Scientist: How does the starting minibinder sit on its target, human myoferlin?

Target: IDPFTADAGHTEFTDEVYQNESRYPGGDWKPAEDTYTDANGDKAASPSELTCPPGWEWEDDAWSYDINRAVDEKGWEYGITIPPDHKPKSWVAAEKMYHTHRRRRLVRKRKKDLTQTASSTAR

Starting design: DEEDEEVLEFIKDAIKILLELLGKDKFNIVAKEFIKDSKKAQEFVEKIPDLPESQKKKAKIILPLIAAFVKELNLSKKEAEELFEEVLEEQ

Structure prediction before any mutation:
Amino acid sequence: IDPFTADAGHTEFTDEVYQNESRYPGGDWKPAEDTYTDANGDKAASPSELTCPPGWEWEDDAWSYDINRAVDEKGWEYGITIPPDHKPKSWVAAEKMYHTHRRRRLVRKRKKDLTQTASSTAR
Amino acid sequence: DEEDEEVLEFIKDAIKILLELLGKDKFNIVAKEFIKDSKKAQEFVEKIPDLPESQKKKAKIILPLIAAFVKELNLSKKEAEELFEEVLEEQ
């Protein structure tokens, strides 16, 4: 705790979660065993299970796909996993038959509720 | 081009893993079967009596991946055969 540091960076936050799918090469995409993960590939809560933390409220009405990345038009990026590896070494925007893994980033902004009496904040 | 070179490196890595899983003798047999019919190569791996089940599972993932690379790169049977031979000779 630093008493001389302003708390300016803690009023907004963008939550993220990755939706993961996998397939047999050339086959249909299916939800991966860990369907939702963080950026590192570690298991995370699904968007529907993730609730806004106490003292925060959602700024965005819904989770949305982040298409402002090197991804395809639906937000997917593609990779290969070869045993024993459990996550791709790299991701590309153009699907190929040999890609066995794809993921897309979902984001939602939240803002800090700076007042205790603002529970009905003009909605 | 450079993207094709990276993909060729990936297919060689997949073939190297297959060689490590099977050993030279079984690898040679599986490679010959793969060139004839990639599905029959997978069936052959399933029937190898002294290969652990965990290694059979890995080979059955890797063989279709190699097939997808061959198809995506539009490699001839001769070109695919040369990749298998190249990996074997490097070991």

Colleague: The structures and binding effects here are all predicted, not measured. Binder helix 4 lies across the target's loops, with I61 on target P83, P64 on Y24 and P25, and L65, A68 and F69 around Y98. Helix 1 rests on target I80, I82 and Y98.

Scientist: Take the binder changes K60->Y/A68->F/K71->G/E72->D. K60 grazes target Y24, A68 and K71 meet M97, and E72 forms a salt bridge with K96.

Colleague: The calculation strongly disfavors this design against the start, and finds no reliable pose. Glycine may weaken the helix and aspartate may fall short of target K96, but neither is tested alone.

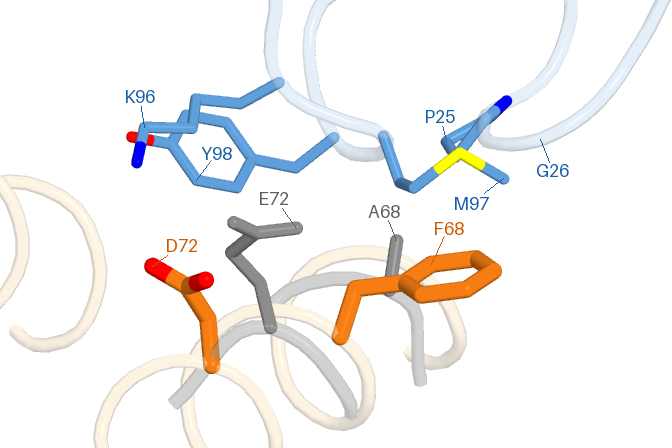
Binder A68->F/E72->D near target K96, M97 and Y98, with old side chains gray, new ones orange and target residues blue. In every panel, a dashed line is a polar contact in that particular model; the text goes by what most predictions agree on, which may be fewer bonds.

Scientist: What about V7->Y/Q42->A? V7 leans on target Y98, while Q42 has no lasting contact.

Colleague: It is also heavily disfavored, with no dependable placement. Tyrosine may be too bulky beside target Y98, though the helix 3 change could contribute.

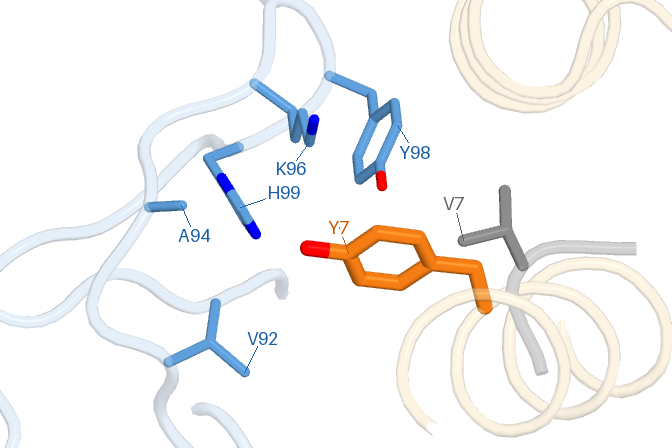
Binder V7->Y near target K96, Y98 and H99.

Scientist: And L65->V/A68->M/F69->A/K71->F? The first three surround target Y98, L65 and F69 also reach I80, and K71 touches M97.

Colleague: The calculation disfavors it. The binder shifts: M68 gains target P25, but A69 loses I80 and F71 leaves M97. Shrinking positions 65 and 69 probably leaves this hydrophobic patch less well filled.

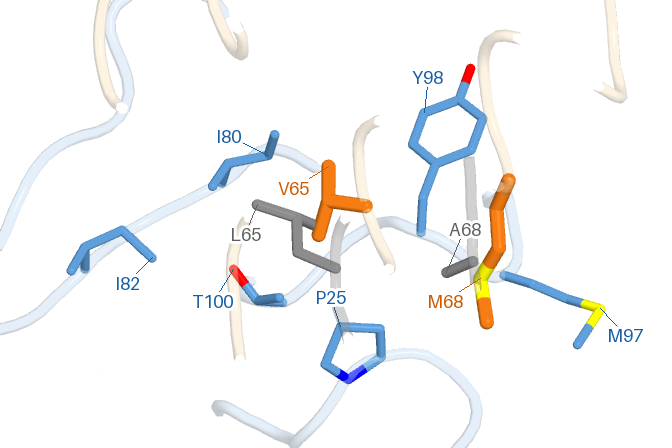
Binder L65->V/A68->M near target P25, I80, M97 and Y98.

Scientist: How does K58->L/I62->F/A68->L/E72->F fare? K58 rests on target P83, I62 brushes I82, A68 covers M97 and Y98, and E72 pairs with K96.

Colleague: It is strongly disfavored, and its pose is uncertain. Phenylalanine cannot keep the salt bridge and might crowd position 62, but the blame cannot be divided.

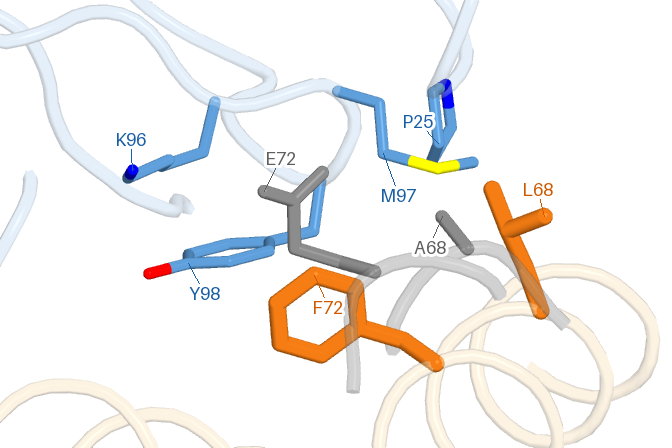
Binder A68->L/E72->F near target K96, M97 and Y98.

Scientist: Consider K60->D/I62->F/L65->K/K71->H. L65 sits among target P25, I80 and Y98, K71 meets M97, and the others make only glancing contact.

Colleague: The calculation disfavors this by a wide margin and cannot place it reliably. Burying lysine's charge in a hydrophobic patch is a plausible cause.

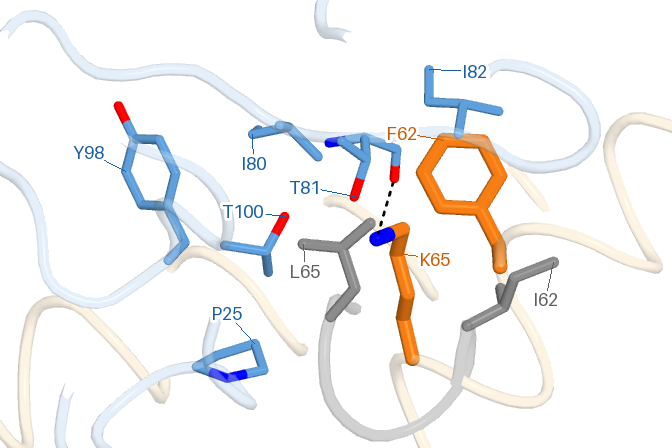
Binder I62->F/L65->K near target P25, I80, I82 and Y98.

Scientist: What does E72->P do alone? Besides pairing with target K96, E72 touches Y98 and hydrogen-bonds to the M97 backbone.

Colleague: It is strongly disfavored, leaving no convincing pose. Proline removes the carboxylate and tends to break helices, so either lost polar contacts or a distorted helix 4 could be responsible.

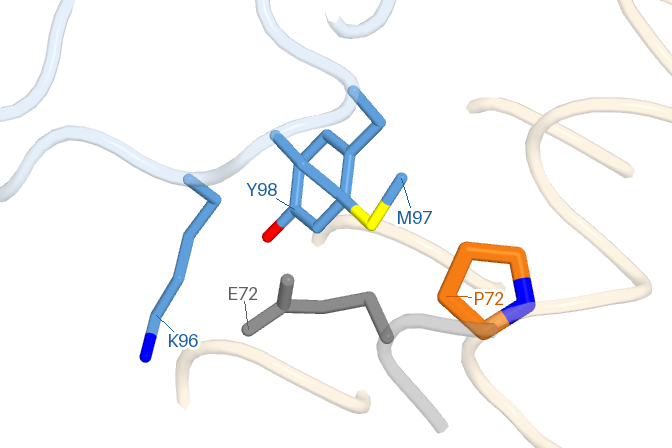
Binder E72->P near target K96, M97 and Y98.

Scientist: And I17->S, in helix 1, where isoleucine lies against target I82?

Colleague: The calculation strongly favors it, so this becomes the parent, the design that further changes build on. S17 hydrogen-bonds to the backbone of target P83. Binder A14 now meets I82, F10 reaches Y98 and A68 reaches P25, although some packing goes, including L65 on Y98. A small polar side chain probably lets helix 1 settle closer while satisfying a backbone carbonyl.

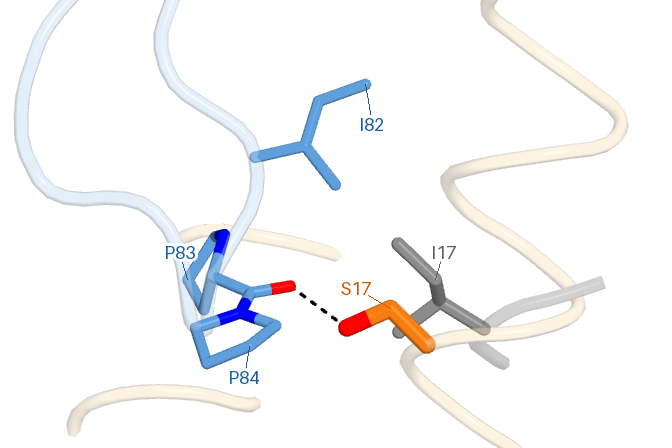
Binder I17->S near target I82, P83 and P84.

Scientist: On that parent, what of V7->A/D13->A/P64->E/L65->I? V7 touches target Y98, D13 skims I82, P64 meets P25, and L65 meets P25 and T100.

Colleague: That design is heavily disfavored. E64 keeps target P25 and I65 adds I82, but A7 hardly reaches Y98, and binder F10 loses it. Thinner packing around that ring may be the cost.

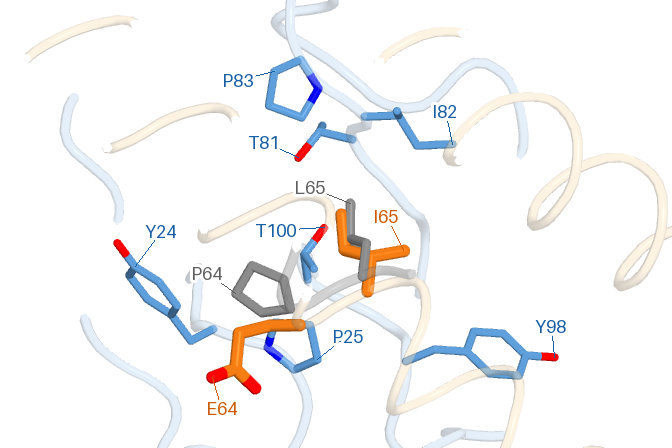
Binder P64->E/L65->I near target P25, I82 and T100.

Scientist: How about I61->W/A68->L? I61 touches target P83, and A68 touches P25 and Y98.

Colleague: This is favored by the calculation and becomes the parent. W61 spreads across target R23, Y24, P25, P83 and T100, and hydrogen-bonds to the T81 backbone. L68 adds M97, and the binder's K60 backbone bonds to Y24. The broad ring seems to bridge neighboring loops while leucine fills space further along, though their shares are not separated.

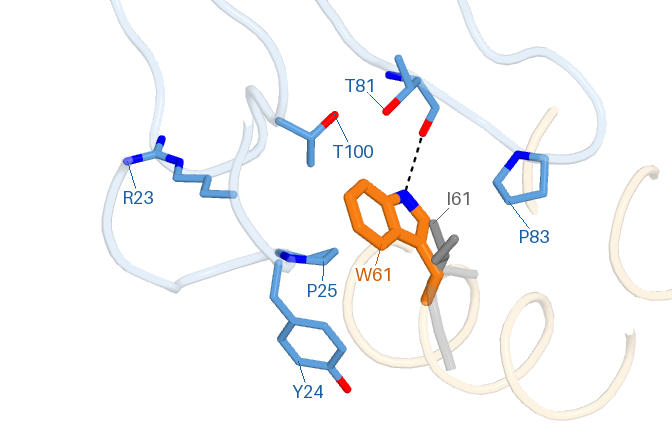
Binder I61->W near target R23, Y24, P25, T81, P83 and T100.

Scientist: Then K58->G/K60->R/L65->F/F69->A? K58 lies on target P83, K60 has that bond to Y24, and L65 and F69 share I80 and Y98.

Colleague: The calculation disfavors it. F65 adds target I82, but G58 leaves P83, A69 leaves I80, and R60 touches Y24 without the bond. The larger residue at 65 apparently cannot offset those losses, and glycine may loosen the helix.

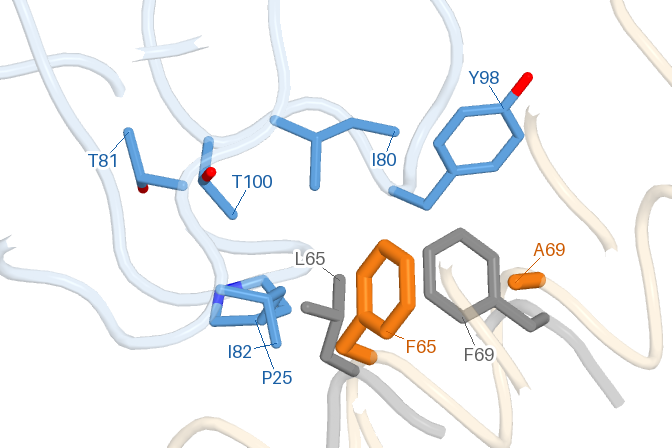
Binder L65->F/F69->A near target P25, I80, I82 and Y98.

Scientist: What happens with D37->G/P64->A? D37 is in a loop with no steady hold on the target, and P64 rests on target Y24 and P25.

Colleague: The calculation is essentially indifferent, so the parent stays. A64 keeps both contacts, suggesting that the proline ring is dispensable there.

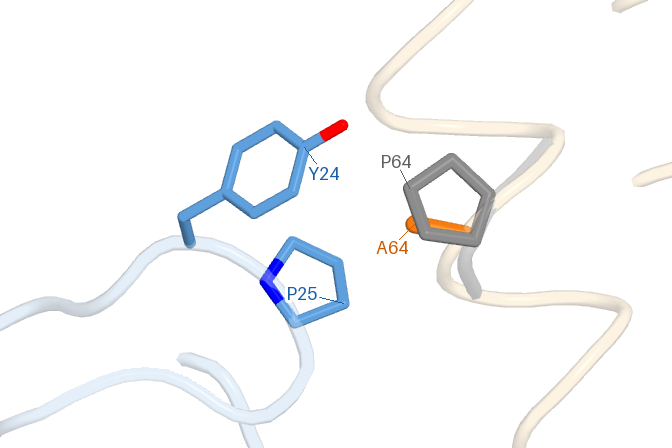
Binder P64->A near target Y24 and P25.

Scientist: And E3->M/A14->S/I62->N/L65->V? In the parent, E3 forms a salt bridge with target K96, A14 meets I82, I62 meets P83, and L65 meets P25, I80 and Y98.

Colleague: It is strongly disfavored, with no trustworthy pose. Removing a charge pair while making hydrophobic positions more polar could harm both interface and fold.

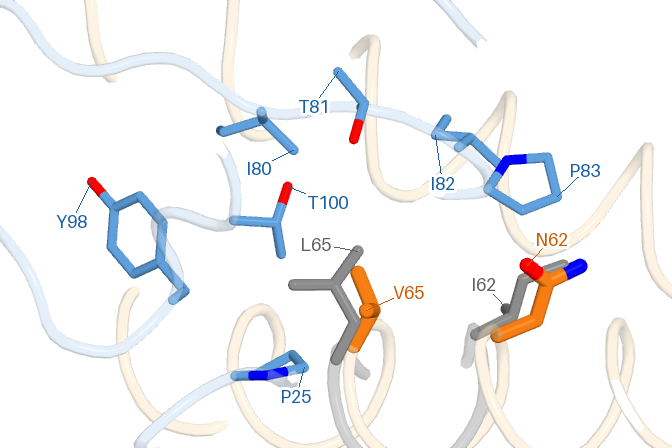
Binder I62->N/L65->V near target P25, I80, P83 and Y98.

Scientist: Take V7->Q/F10->Y/L65->I/F69->N. All the old residues touch target Y98, and all but V7 touch I80.

Colleague: This one is disfavored. Q7 and Y10 keep their partners, but I65 trades target Y98 for T100, N69 loses I80, and binder A14 loses I82. More polar side chains probably suit this greasy surface less well.

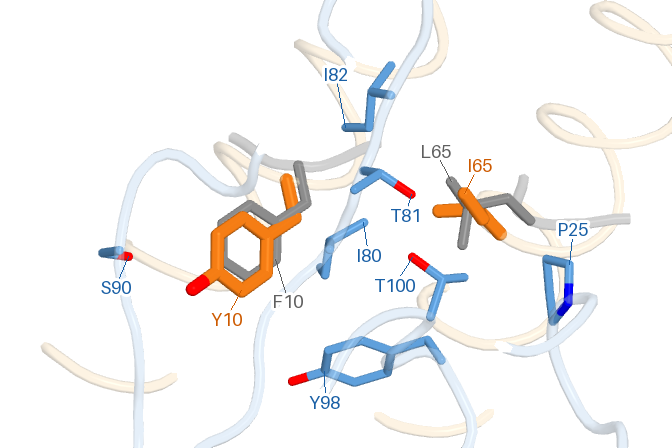
Binder F10->Y/L65->I near target P25, I80, Y98 and T100.

Scientist: What about L68->S alone? The leucine covers target P25, M97 and Y98.

Colleague: The calculation strongly disfavors it. Serine keeps target M97 and Y98 but loses P25, and the binder's E3 salt bridge and K60 backbone bond disappear. Since alanine could reach P25 in an earlier parent, polarity may matter here as well as size.

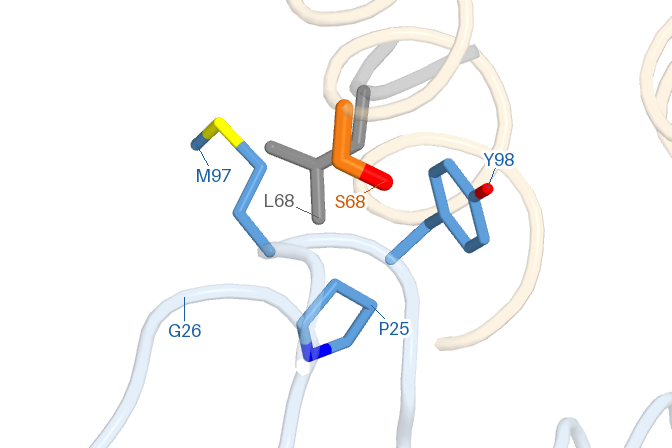
Binder L68->S near target P25, M97 and Y98.

Scientist: How does K58->A/P64->A/F69->L/A80->T compare? K58 touches target P83, P64 touches Y24 and P25, and F69 touches I80 and Y98. Binder A80 has no regular contact.

Colleague: It is favored by the calculation and carried forward as the parent. Both new alanines keep the old contacts, while L69 holds only target Y98, which binder V7 and F10 no longer cover. The contacts do not explain the gain. Alanine and leucine may stabilize helix 4, although P64->A was earlier part of a neutral design.

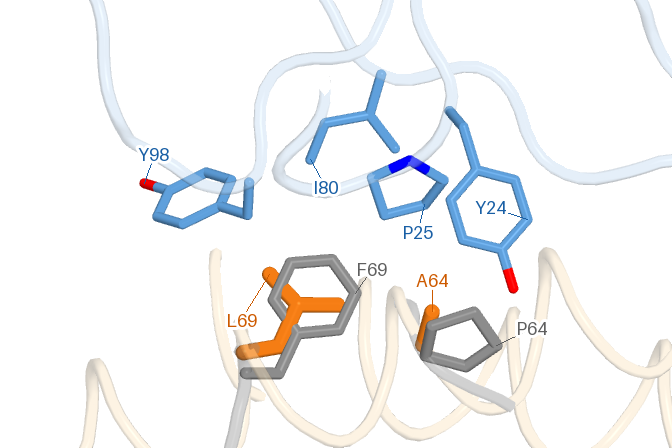
Binder P64->A/F69->L near target Y24, P25, I80 and Y98.

Scientist: And D13->E/D37->G/W61->F/K78->E? D13 grazes target I82, W61 bridges the loops, and D37 and K78 lack steady contacts.

Colleague: It is neither favored nor disfavored, and the parent is kept. F61 loses target R23 and the T81 bond but retains the other packing, while E13 rests on I82 and forms a salt bridge with K89. Either phenylalanine does most of tryptophan's job, or gains and losses cancel.

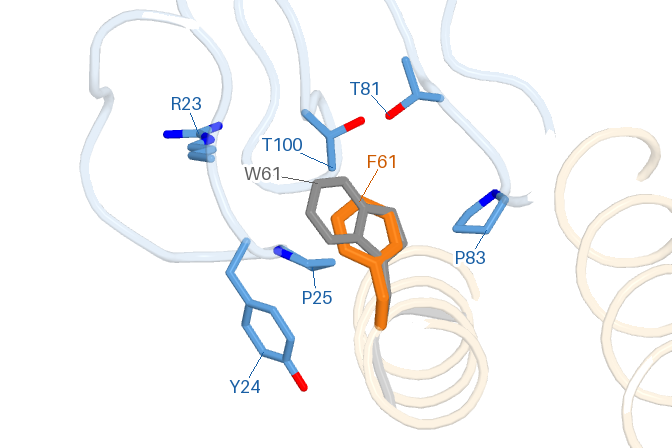
Binder W61->F near target R23, Y24, P25, T81, P83 and T100.

Scientist: Which design is best overall?

Colleague: The one carrying I17->S/K58->A/I61->W/P64->A/A68->L/F69->L/A80->T. The calculation strongly favors it over the start and is confident of its interface.

Final design: DEEDEEVLEFIKDAIKSLLELLGKDKFNIVAKEFIKDSKKAQEFVEKIPDLPESQKKAAKWILALIALLVKELNLSKKETEELFEEVLEEQ

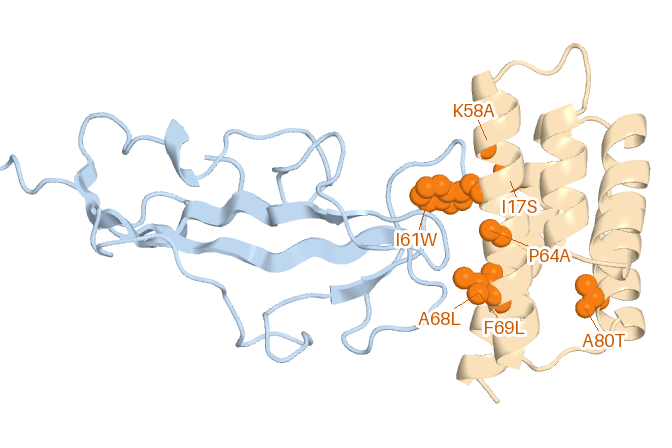
The whole final complex, with the target pale blue, the binder pale orange and side chains that differ from the start as orange spheres.

Scientist: So what does this target want from a binder?

Colleague: The predictions favor a hydrophobic helix face laid across its loops, with a few well-placed polar contacts. On binder helix 4, that means a large aromatic at 61 between target P25 and P83, and leucines at 65, 68 and 69 around Y98. Alanine suffices at 58 and 64, and glutamate at 72 pairs with target K96. On helix 1, they favor serine at 17 for the target's P83 backbone, with F10 and A14 covering target I80 and I82.

They disfavor serine at binder position 68 and proline at 72, each shown alone. Every design that replaces L65, or puts alanine or asparagine at 69, is also disfavored, though those changes always come with others.